The target is a lysyl-tRNA synthetase sequence from Vibrionaceae, possibly a single domain of the protein. Its site combines strands, helices and loops, with hydrophobic patches bordered by acidic side chains.

Target: MKLKQLKSWIQAHPDNVPHCYVIAHAGGAQYVVEVDVKQKLEPLKEDHTDEVMHFDSLDQVSEKLRKIGVKQATLRLMDPYDEFGPAEASCKEDMDITL

The starting design is a 64-residue minibinder with two helices at the interface: SDEEVLYLFLFQVGVNLELIDFLTRKGPTRQNIRQIRKARRLIARLTRRYARYVRRQARARAAQ

All structures and binding outcomes here are predictions from modelled interfaces, not measurements. Each mutant is built on the baseline, the best design so far, and compared with it. Substitutions are always in the binder.

## Mutant 1

There is reason to expect that Q12->L + A44->R + Y50->H makes binding stronger. On helix 1, Q12 only grazes target M78, D79 and F84, whereas leucine rests against D79, perhaps giving a closer fit. Neither R44 nor H50, on helix 2, holds a steady contact, and binder F9 and R49 leave target F84. Credit cannot be divided, and all three substitutions enter the baseline.

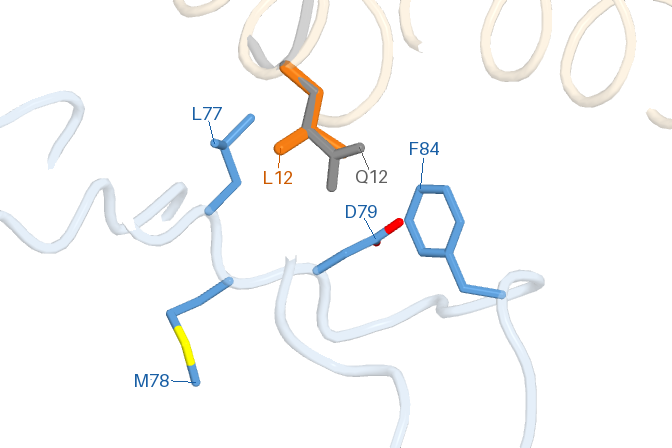
Q12->L beside target L77, M78, D79 and F84, with the old side chain gray, the new one orange and target residues blue. Only one of the repeated predictions is pictured each time, with dashes for its possible hydrogen bonds; the text counts only contacts that most of the models share.

## Mutant 2

The binder with E4->W + L23->F is predicted to bind far less avidly than the baseline. E4 has no lasting contact, and L23 just brushes target I97. The mutant cannot be placed reliably. Added bulk may be responsible, but the contacts do not show this.

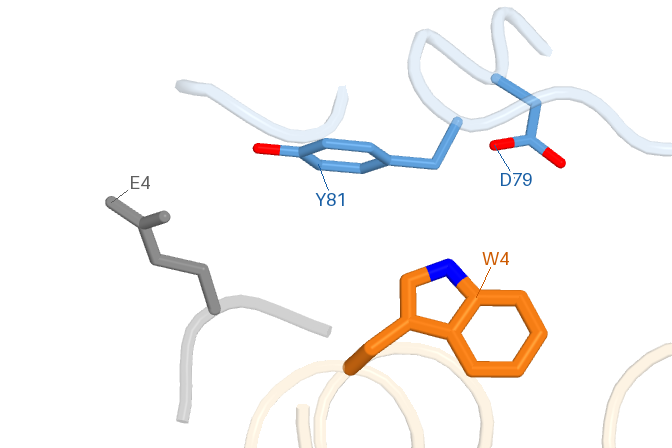
E4->W laid onto the earlier pose, near target D79 and Y81.

## Mutant 3

N16->A + L19->A is worth a look, because it is predicted to improve binding. N16 makes only faint contact, but L19 lies against target L58, L75 and M95, which alanine scarcely reaches. Meanwhile binder F22 gains target L99, binder N32 replaces Q31 in hydrogen bonding to target T98, and binder K26 escapes the like charge of target R66. Smaller side chains may let helix 1 settle better. Both alanines are kept.

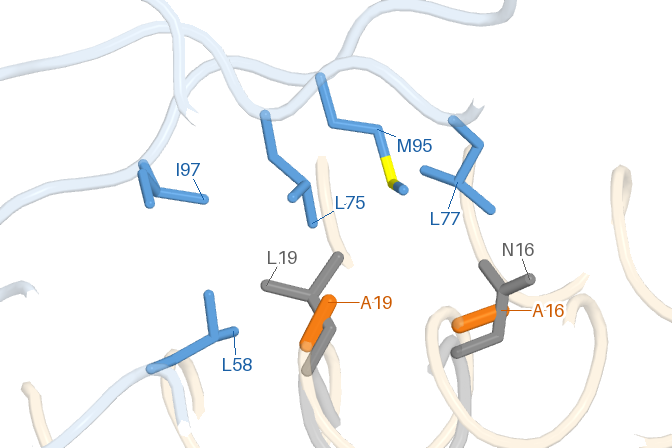
L19->A and N16->A facing target L58, L75, L77, M95 and I97.

## Mutant 4

We can expect V15->I + A19->N + R25->K + R49->I to make binding much weaker, and no dependable pose emerges. In the baseline, V15 nestles among target A24, Y31, L75 and L77, while R25 and R49 form salt bridges with target D59 and D79. Crowding at 15, a polar group beside hydrophobic residues at 19, or disturbed charge pairs could each contribute.

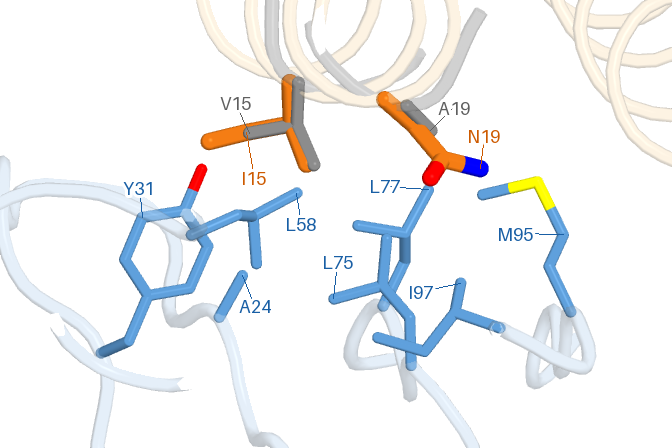
V15->I and A19->N near target A24, Y31, L58, L75, L77 and M95.

## Mutant 5

The binder with E18->Y + R25->K should, by prediction, bind far less avidly than the baseline. Its placement is uncertain. E18 hydrogen bonds to target Y31 and the backbone of target L58, an arrangement tyrosine probably cannot reproduce. Lysine keeps the charge of R25 but may pair differently with target D59.

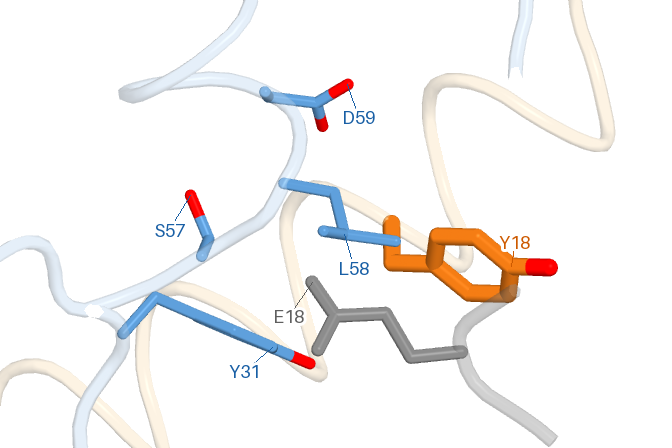
E18->Y laid onto the earlier pose, beside target Y31, S57, L58 and D59.

## Mutant 6

E18->Y + Q35->K + R56->Y merits a look, because it is predicted to impair binding severely. Again there is no reliable pose. Q35 normally hydrogen bonds to the backbone of target D96, while R56 hardly reaches target E83. Sharing Y18 with the previous mutant casts suspicion on that position without isolating it.

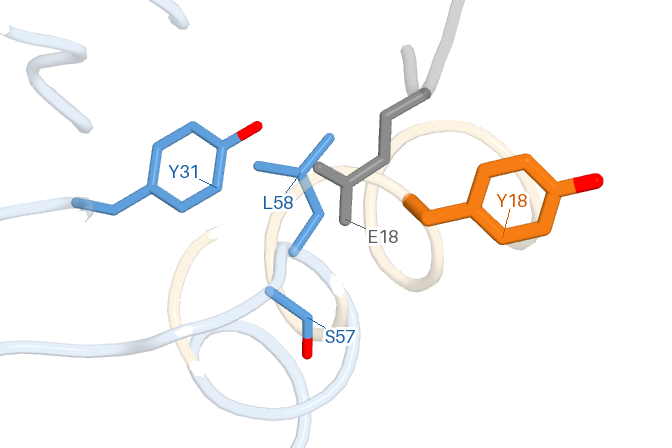
E18->Y from this mutant laid onto the earlier pose, near target Y31, S57 and L58.

## Mutant 7

There is reason to expect that F11->M + R45->Q makes binding weaker. F11 covers target A24, H25 and A26, while methionine retains only A26. Neutral glutamine gives up the salt bridge from R45 to target E93. Binder K38 picks up that acid, but apparently this does not offset the losses.

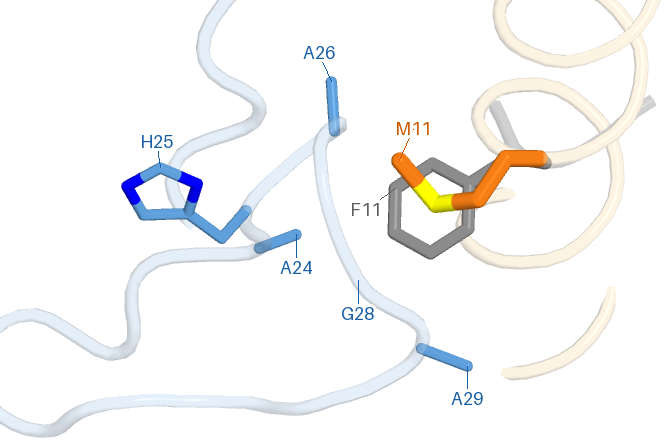
F11->M against target A24, H25, A26, G28 and A29.

## Mutant 8

The binder with Q31->Y + K38->H + R49->K is predicted to bind much less avidly than the baseline, with no trustworthy pose. Q31 is marginal, but K38 hydrogen bonds to the backbone of target D94, and R49 engages target D79 and the backbone of Y81. Shorter replacements may miss these partners even when, like lysine, they keep the charge.

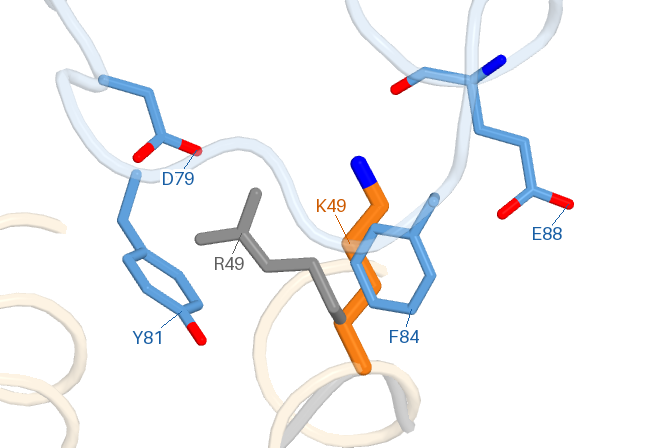
R49->K laid onto the earlier pose, near target D79, Y81, F84 and E88.

## Mutant 9

Y7->A + L42->I is worth a look, because it is predicted to leave binding about the same. Alanine loses Y7's packing and backbone hydrogen bond at target A26, while isoleucine meets target E93 as leucine does. Binder L12 and A19 gain contacts with target P80 and M95, respectively, which may compensate. The baseline stands.

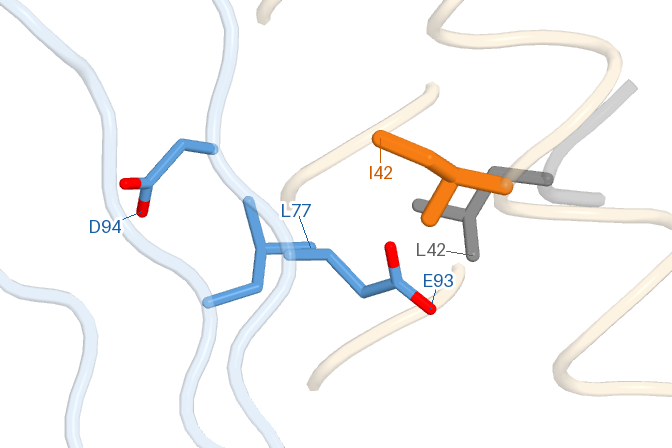
L42->I near target L77, E93 and D94.

## Mutant 10

We can expect L8->A + F11->W + F22->L + L42->I to make binding stronger. Tryptophan's larger ring keeps target A24, H25 and A26 and adds A29 and Q30. I42 reaches target M95 as well as E93. The other substitutions shed contact: A8 keeps target P80 but loses Y81, and L22 only skims the surface around target L58 and D59, where F22 packed. Broader coverage at 11 is a plausible contributor, though untested alone. All four are carried forward.

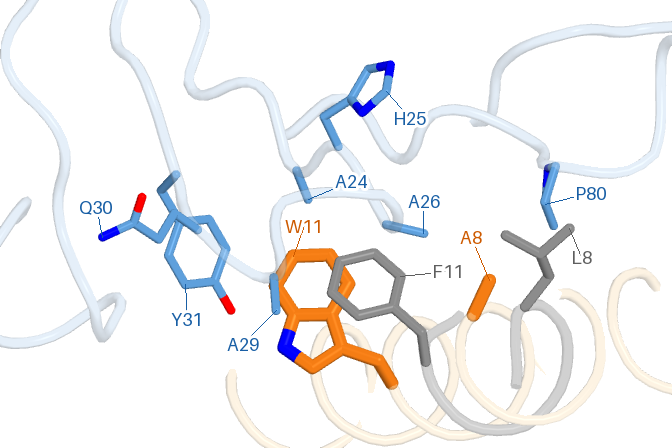
F11->W and L8->A with target A24, H25, A26, A29, Q30, Y31 and P80.

## Mutant 11

The binder with W11->V + Q35->Y + Y53->W is predicted to bind about as avidly as the baseline, which stays in place. Valine retains only target A26, and W53 keeps target F84 but loses Y81. Y35 trades a backbone hydrogen bond for packing on target Q72, D96 and I97. That gain may balance the losses, so a large ring at 11 does not appear indispensable.

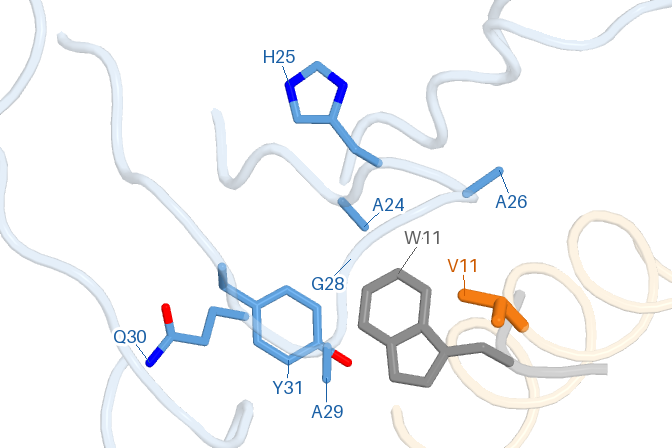
W11->V beside target A24, H25, A26, A29, Q30 and Y31.

## Mutant 12

L22->V + A39->L deserves a look, because it is predicted to impair binding greatly. Valine keeps only a faint touch on target D59, while L39 meets target M95 as alanine does. Binder A19 and L23 lose target M95 and I97, respectively, and binder E18 comes near the like charge of target D59. The pair may shift helix 1 unfavorably.

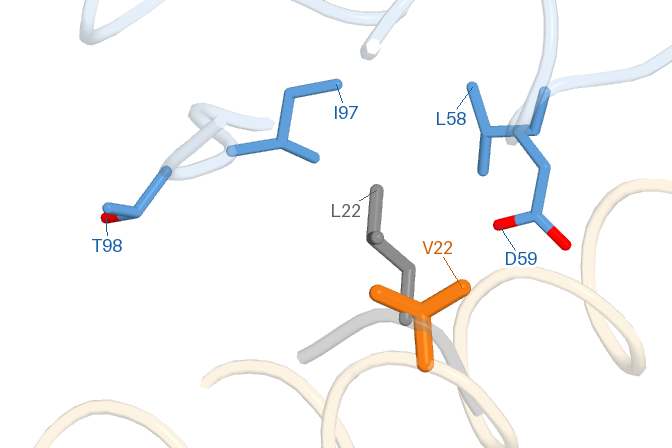
L22->V near target L58, D59, I97 and T98.

## Mutant 13

There is reason to expect that V5->L + Y7->F + L22->T + R49->N makes binding weaker. L5 spreads from target Y81 onto P80 and F84, F7 reaches target A29, and T22 packs against target I97. However, N49 replaces salt bridges to target D79 and E93 with a hydrogen bond to D79, and binder E18 again approaches target D59. These electrostatic costs may outweigh the added packing.

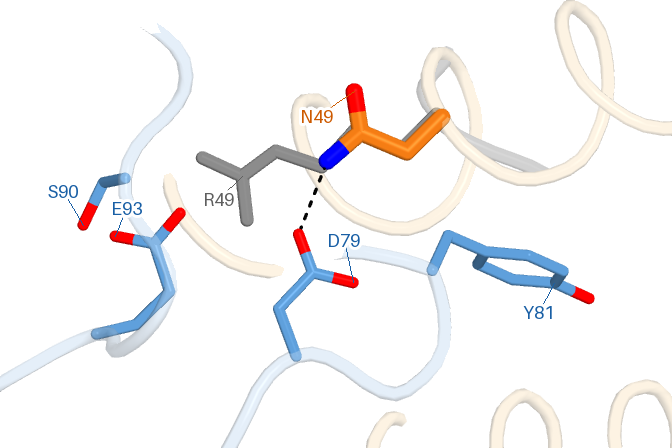
R49->N among target D79, Y81, S90 and E93.

## Mutant 14

The binder with E18->L + I42->L is expected to bind far less avidly than the baseline, and its pose is unresolved. Leucine at 42 was accommodated in earlier baselines, so E18->L is the likelier cause. Its hydrocarbon side chain cannot hydrogen bond to target Y31 or the L58 backbone.

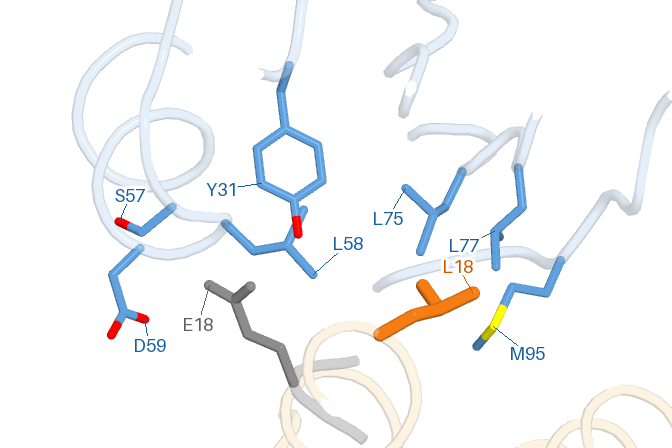
E18->L laid onto the earlier pose, near target Y31, S57, L58 and D59.

## Mutant 15

E18->F + R25->H is worth a look, because it is predicted to weaken binding sharply. No convincing pose is found. Phenylalanine lacks glutamate's hydrogen-bond acceptors, and histidine, shorter than arginine and mostly neutral, is a poor partner for target D59. Two neighboring polar anchors are probably lost together.

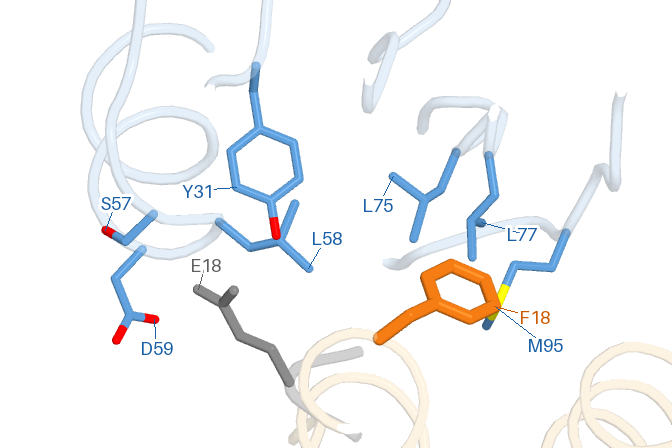
E18->F laid onto the earlier pose, near target Y31, S57, L58 and D59.

## Mutant 16

We can expect A39->V + R49->E + Y53->R to make binding much weaker. V39 still meets target M95. E49, however, loses the salt bridges to target D79 and E93 and holds no stable contact, plausibly through repulsion. R53 only brushes target Y81 and E88, whereas tyrosine packed against Y81 and F84.

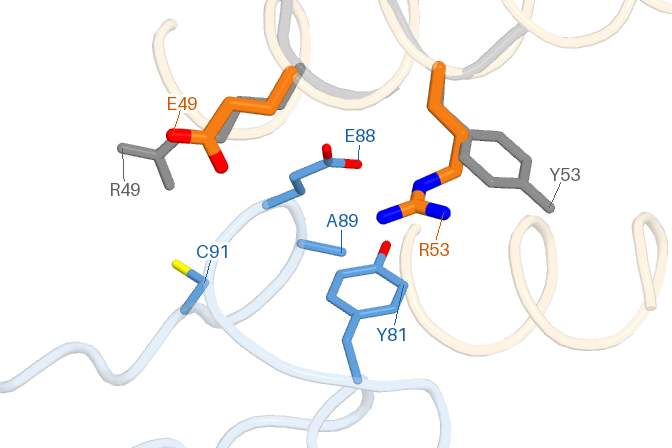
R49->E and Y53->R near target Y81, E88, A89 and C91, with the old binder laid onto the new pose.

## What the target wants

The best design is mutant 10, which also carries the substitutions of mutants 1 and 3. It is predicted to bind far more strongly than the start, with a confidently modelled interface.

Final sequence: SDEEVLYAFLWLVGVALEAIDLLTRKGPTRQNIRQIRKARRIIRRLTRRHARYVRRQARARAAQ

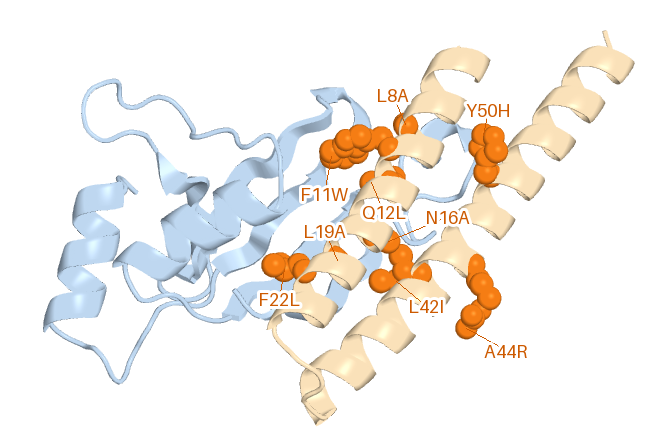
The final complex, with the target pale blue, the binder pale orange and side chains that differ from the start as orange spheres.

On helix 1, the predictions favor hydrophobic residues of graded size: a broad ring at 11 over target A24 to A26, A29 and Q30, leucine at 12, valine at 15, and alanines at 16 and 19. They also favor E18, hydrogen bonded to target Y31 and the L58 backbone, and R25, paired with target D59.

On helix 2, they favor R45 and R49 facing target E93 and D79, with Q35 and K38 bonding to the backbone of target D96 and D94. A39 and I42 meet target M95, and an aromatic residue at 53 covers target Y81 and F84.

The predictions argue against aromatic or aliphatic replacements for E18, swapping out arginine at 25 or 49, valine or threonine at 22, and enlarging A39. Every mutant containing such a change fares worse, although none tests it alone. Overall, the models favor keeping the polar anchors and fitting hydrophobic side chains around them, even where that means a smaller residue.